User: My target is a bacterial VOC domain-containing protein: MRSTVVHFEIPFDEESRAISFYRELFGWEIVEIPETDYWLVNTVPTDEQGRPTEPGINGGMMKRAVPDHVTINYISVVSVDETLQKAESLGGKVIFPKTPIPQMGWFAHIVDTEGNAFGIMEEDPSAP

My starting design is a 63-residue minibinder: SISKYDAIVIYKKFVEMLLGRYFNDEESKEALKELQELLVEFIKTGDIEYLKKASKIIREVLQ

This is the structural model for those sequences.
Amino acid sequence: MRSTVVHFEIPFDEESRAISFYRELFGWEIVEIPETDYWLVNTVPTDEQGRPTEPGINGGMMKRAVPDHVTINYISVVSVDETLQKAESLGGKVIFPKTPIPQMGWFAHIVDTEGNAFGIMEEDPSAP
Amino acid sequence: SISKYDAIVIYKKFVEMLLGRYFNDEESKEALKELQELLVEFIKTGDIEYLKKASKIIREVLQ
């Protein structure tokens, strides 16, 4: 399996300003999930399970939690454990440890050798 | 529609908010457990009301 970028997140400081920018510039569908403070960002259409129906990558938007929160890509991997071990051997740093997502899988955050943060996700229906 | 990746990022956001405030206090630990249970129900049912409950819990813990 290839480890591809499967999701992205874009933080904002002012909600309507950020949402209007992306809607007007690219025509993205941006919809708040009520009461979650999270906005779906669909660059391509999705099916009923939120999966892209065309080539493309979808993401989300949320209020910036800390000044260093910038756009982050999420990469799907076969194994978070193996990816974290390899990332460290290559000079990366784990900044958010392997964390279970019950019945869905695992995620973690890494900073690369250049200071860029990104997320990784492993699908695992048996995750605690 | 809400994808599995959206659910993961929403859950991560809630976990980060709890850890950033009070990493080891009992209220935060109980909130994390309840969030996990609500996420499981959302995954099983697709019912957004579970995510709304989760957000309410986070807001109440953070005041």
């Amino acid at each position: 399996m290839r480890s591809t970028v499967v999701h992205f997140e874009i933080p904002f400081d002012e909600e309507s300003r950020a949402i209007s920018f992306y809607r007007e510039l690219f025509g993205w569908e941006i919809v708040e999930i009520p009461e979650t403070d999270y906005w779906l960002v669909n660059t391509v259409p999705t099916d009923e399970q939120g999966r892209p129906t065309e080539p493309g990558i979808n993401g989300g938007m949320m209020k910036r939690a800390v000044p260093d929160h910038v756009t982050i890509n999420y990469i799907s991997v076969v194994s978070v454990d193996e990816t974290l071990q390899k990332a460290e051997s290559l000079g990366g740093k784990v900044i958010f440890p392997k964390t279970p997502i019950p019945q869905m899988g695992w995620f973690a955050h890494i900073v690369d050798t250049e200071g860029n943060a990104f997320g990784i996700m492993e699908e695992d229906p048996s995750a605690p | 529609s809400i994808s599995k990746y959206d659910a993961i990022v929403i859950y991560k956001k809630f976990v980060e908010m709890l850890l950033g405030r009070y990493f080891n206090d009992e209220e935060s630990k109980e909130a994390l457990k309840e969030l996990q249970e609500l996420l499981v129900e959302f995954i099983k049912t697709g019912d957004i009301e579970y995510l709304k409950k989760a957000s309410k819990i986070i807001r109440e813990v953070l005041q």

How does it sit?

Model: Binder helix 1 lies across the target's strands, meeting target Y74, I101, F107 and M121. Helix 2 touches target P102 and M104, while helix 3 meets the target loop around E35. All structures and outcomes here are computed predictions, not measurements.

User: What does the binder mutant S3P+Y5P+I10S+S55A do?

Model: It ranks lower than the start, which remains the incumbent, the best design so far. In helix 1, binder Y5 originally rests against target V6, H7 and M121, and I10 against target Y38. Losing those side chains may cost packing, but the mutant cannot be placed reliably.

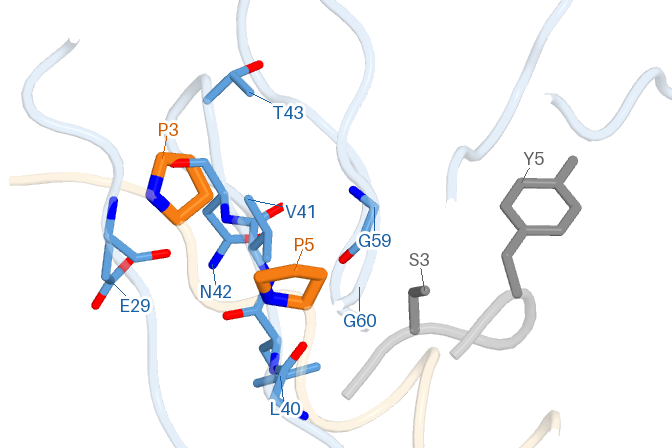
Y5P and S3P overlaid on the starting pose near target W39, L40 and V41, with old side chains gray, new ones orange and target residues blue. Only one of the repeated predictions is pictured each time, with dashes for its possible hydrogen bonds; only those that persist from model to model count as bonds in the text.

User: And S1G+K13R+F14E+L19F?

Model: It ranks about level with the start. Glycine removes the hydroxyl of binder S1, which hydrogen-bonds to target E48's backbone, while arginine preserves binder K13's charge. The new pose is uncertain, so contacts cannot explain the tie.

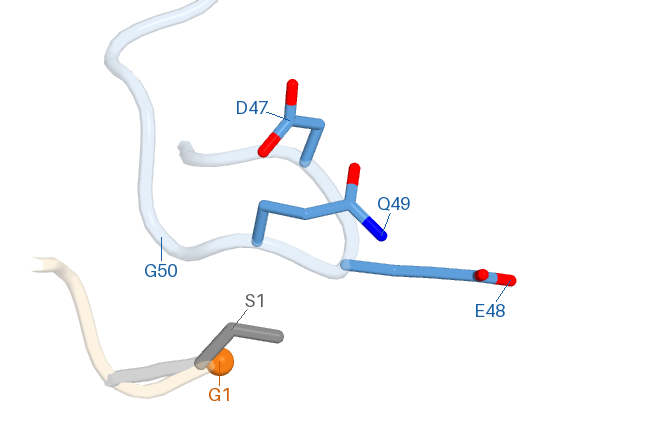
S1G beside target D47, E48, Q49 and G50.

User: What about I8V+Y11H+E16Y+L19P?

Model: The ranking is essentially unchanged. Binder I8 and Y11, both against target I101, become smaller, and proline could disturb helix 1. Without a dependable pose, this tolerance goes unexplained.

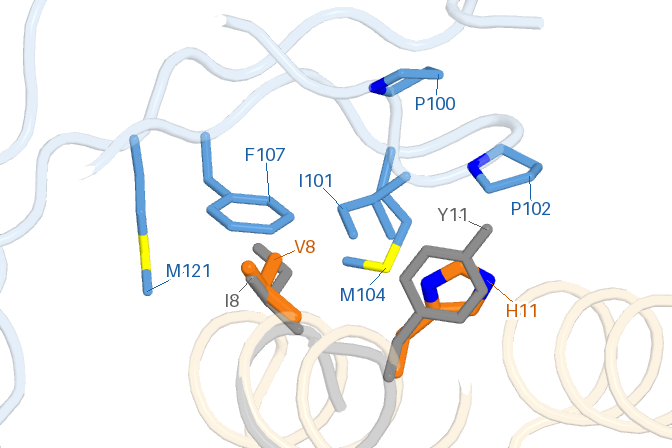
I8V and Y11H near target I101, M104 and F107.

User: How does S1D+I8Y+I10Y+K44F fare?

Model: It is a poorer predicted binder. Binder I8 fits among target I101, M104 and M121, and I10 leans on target Y38. Tyrosines may crowd these sites, though the mutant's placement is unclear and no swap is isolated.

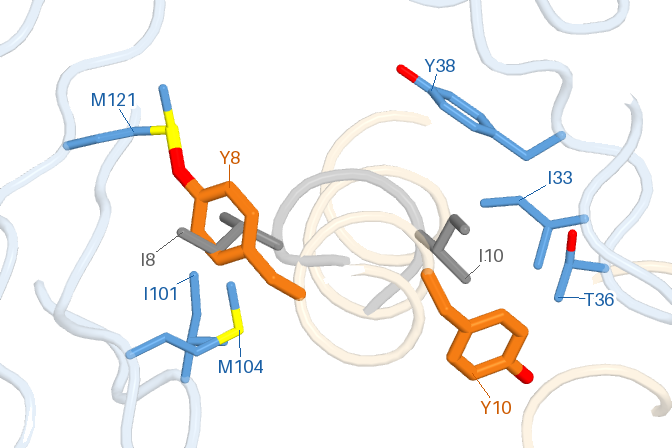
I8Y and I10Y with target Y38, I101, M104 and M121.

User: And K12G+E16D+L39V?

Model: This mutant ranks lower. Binder K12 forms a salt bridge with target E9, hydrogen-bonds to target Y74 and lies against target F107 and H109. Glycine removes that side chain and may loosen the helix, but no trustworthy pose shows the consequences.

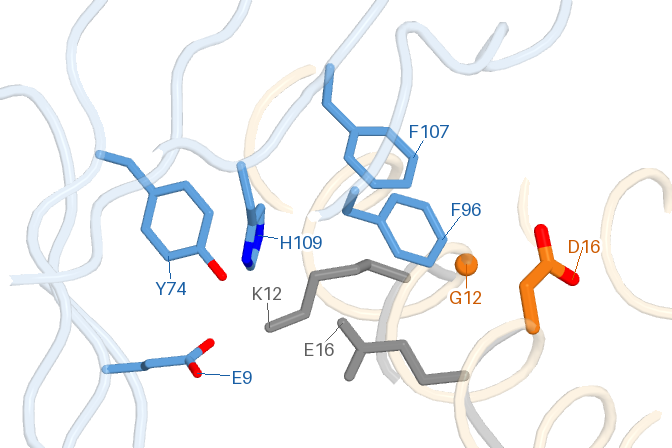
E16D and K12G overlaid on the starting pose near target E9, Y74 and F96.

User: What does S55A do alone?

Model: It makes no real difference to the ranking, so the start stays. In helix 3, binder S55 hydrogen-bonds to target E35's backbone, whereas alanine only grazes target E35 and T36. That bond appears dispensable.

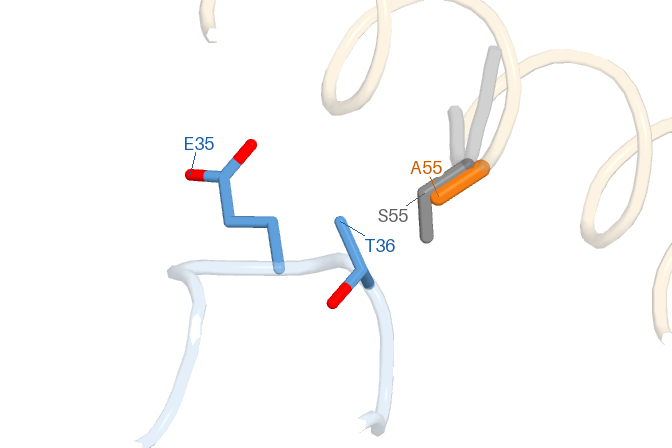
S55A beside target E35 and T36.

User: How about E16L+L19Y+S55R?

Model: It ranks below the incumbent. Binder E16 and L19 originally touch target F96, and S55 sits against the target's E35 loop. Arginine might be too bulky there, but the new contacts are unresolved.

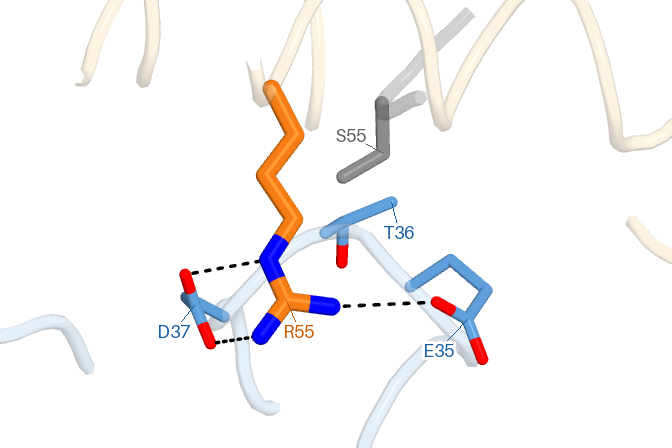
S55R near target E35, T36 and D37.

User: And S3P+Y5P+D6M+I10S?

Model: The result is a poorer predicted binder. Methionine cannot reproduce binder D6's hydrogen bond to target Y38, and serine offers that ring less surface than binder I10. The prolines may also matter, and an unreliable pose leaves the cause open.

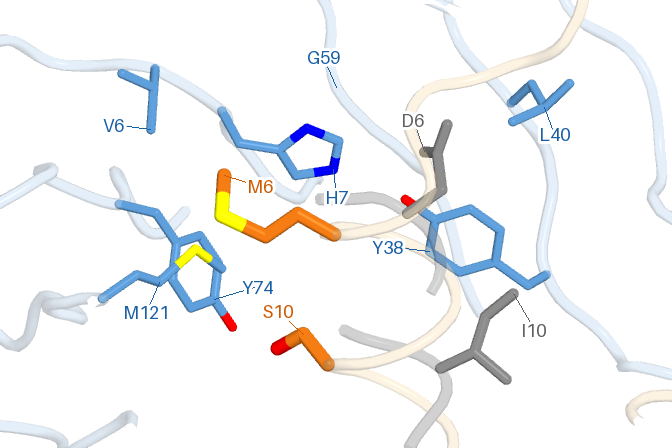
D6M and I10S overlaid on the starting pose near target H7, Y38 and L40.

User: What about Y5S+K13Y+L39F+S55A?

Model: It is a far better predicted binder and becomes the incumbent. Binder S5 gives up tyrosine's contacts with target V6, H7 and M121 and hydrogen-bonds to target Q49's backbone. Binder Y13 trades lysine's bond to target T36's backbone for packing against target Y38, still touching target M62.

Where binder L39 only brushes the surface, the larger F39 covers target I101, P102 and M104. Binder A55 settles against target T36. Fuller hydrophobic packing and a new loop anchor plausibly help, but no swap can take sole credit.

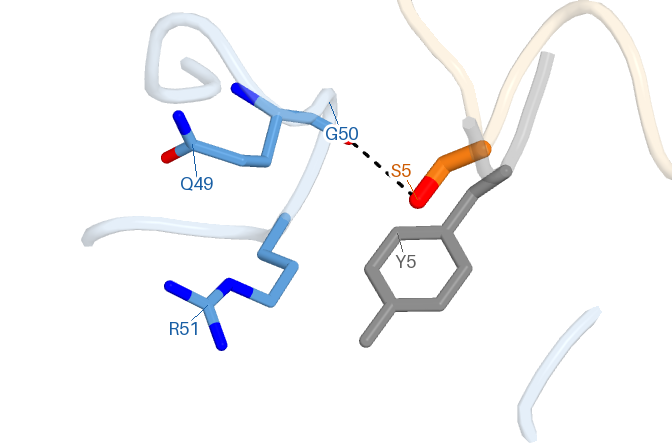
Y5S near target Q49, G50 and R51, with the earlier binder overlaid on the mutant's pose.

User: What does K12M do?

Model: It ranks higher and is carried forward. Binder M12 loses lysine's salt bridge to target E9 and hydrogen bond to target Y74, but still packs against target Y74, F107 and M121 and adds I101. Binder Y13 also reaches target H69 and the backbone of K63. This largely hydrophobic site seems to prefer a flexible, uncharged side chain, perhaps because burying lysine's charge is costly.

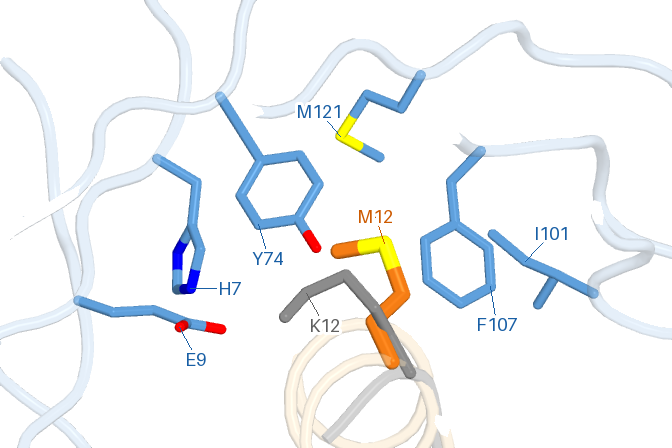
K12M among target E9, Y74, I101, F107 and M121.

User: And I8F+L19I+A55T?

Model: It ranks lower. Binder F8 adds target M121 to isoleucine's contacts, I19 still touches target F96, and T55 gains a hydrogen bond to target T36's backbone. However, binder Y13 loses target K63 and H69, and S5 bonds differently to target Q49. The extra bulk may disturb the fit, though the contacts give no clear cause.

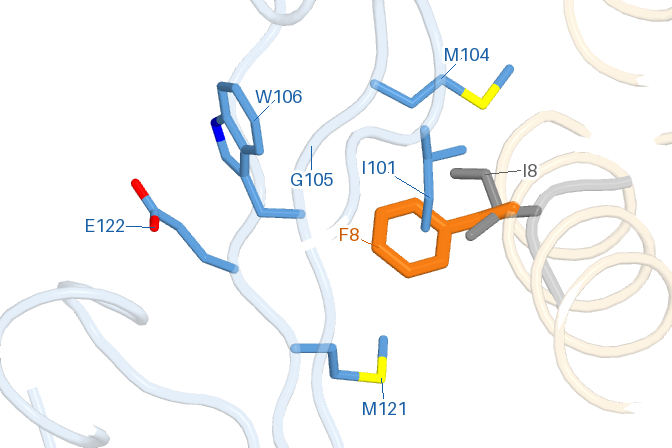
I8F near target I101, M104 and M121.

User: How does E27K fare?

Model: It ties, roughly, with the incumbent and is not kept. Neither side chain at this helix 2 position consistently reaches the target, which probably explains why reversing the charge matters little.

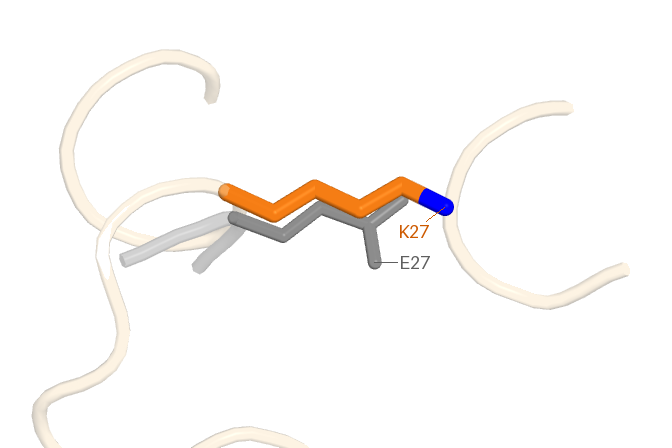
E27K, with no target residue near enough to draw.

User: What about I10A+M12F+Y13M+V40A?

Model: It is a far poorer predicted binder. The pose shifts: binder A10 loses isoleucine's packing against target I33 and Y38, and F12 retains only target I101. Binder M13 leaves target Y38 and M62 for the site M12 fills in the incumbent, and binder S5 loses its bond to target Q49. Together, the swaps appear to reseat helix 1 unfavorably.

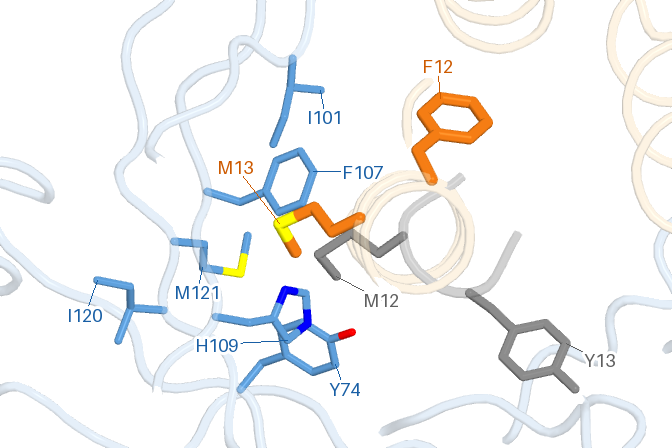
Y13M and M12F near target Y74, I101, F107 and M121, with the earlier binder overlaid on the mutant's pose.

User: And K52N?

Model: This swap ranks lower. In helix 3, binder K52 lies along target P34 and forms a salt bridge with target E35. The shorter, neutral asparagine still touches E35 but loses both the bridge and P34, suggesting that reach, charge or both matter here.

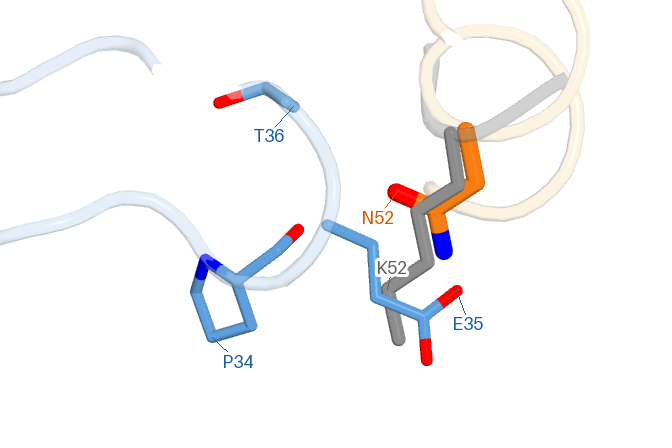
K52N beside target P34, E35 and T36.

User: How about F14L+L32Y+I58V?

Model: It is a better predicted binder and takes over as incumbent. Binder L14 skims target T36 just as phenylalanine does, Y32 comes into faint contact with target T99 and P100, and position 58 stays off the interface. Binder Y13 even loses target K63 and H69. These contacts do not explain the gain; altered packing within the binder is one possibility.

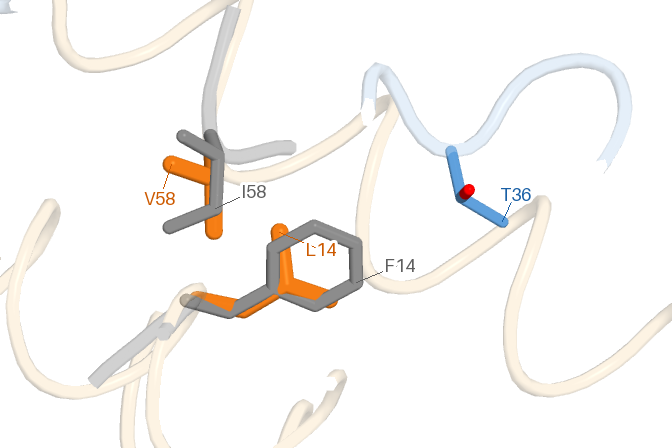
F14L and I58V with target T36.

User: And L19R+Q36E+I48T+K52R?

Model: It ranks below the incumbent. Binder R19 keeps target F96 and adds a hydrogen bond to target T99, E36 sits more firmly against target P102, and R52 preserves the salt bridge to target E35. Binder T48 loses isoleucine's light touch on target I33. Nothing here clearly accounts for the drop.

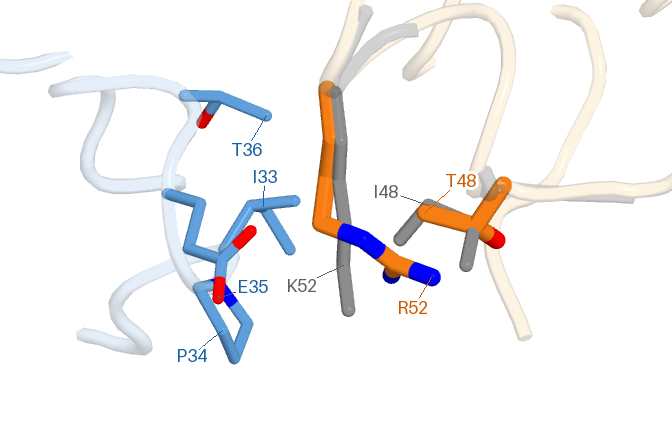
K52R and I48T near target I33, P34 and E35.

User: Which design is best overall?

Model: The one carrying Y5S+K12M+K13Y+F14L+L32Y+L39F+S55A+I58V, a far better predicted binder than the start, with a confidently modelled interface.

Its sequence is: SISKSDAIVIYMYLVEMLLGRYFNDEESKEAYKELQELFVEFIKTGDIEYLKKAAKIVREVLQ

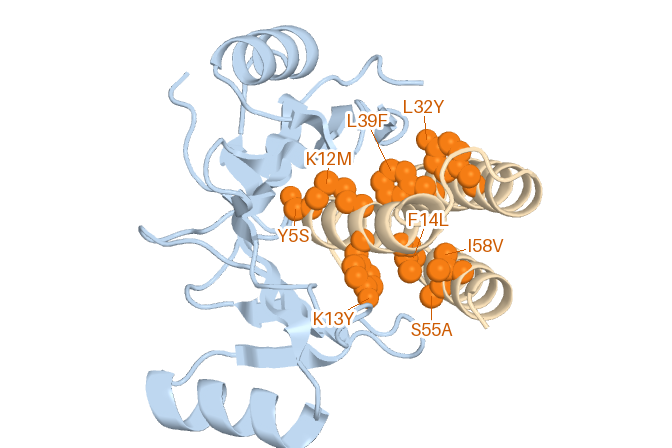
The whole final complex, with the target pale blue, the binder pale orange and side chains that differ from the start as orange spheres.

User: What does this target want from a binder?

Model: The predictions favor a largely hydrophobic helix 1 face. The clearest evidence, from single swaps, supports methionine at binder position 12, against target Y74, I101, F107 and M121, and, in helix 3, a long, positive side chain at 52, beside target E35.

With support only from combined swaps, they favor a small hydrogen-bonding residue at binder position 5 near target Q49, tyrosine at 13 against target Y38 and M62, and phenylalanine at 39 over target I101, P102 and M104. Isoleucines at binder positions 8 and 10 complete the packing, while L14, Y32 and V58 help as a group for unclear reasons.

The predictions disfavor asparagine at binder position 52. Combinations that replace binder I10, or put an aromatic ring at 8, glycine or phenylalanine at 12, or prolines at 3 and 5, also rank lower, although no individual swap among them can be blamed.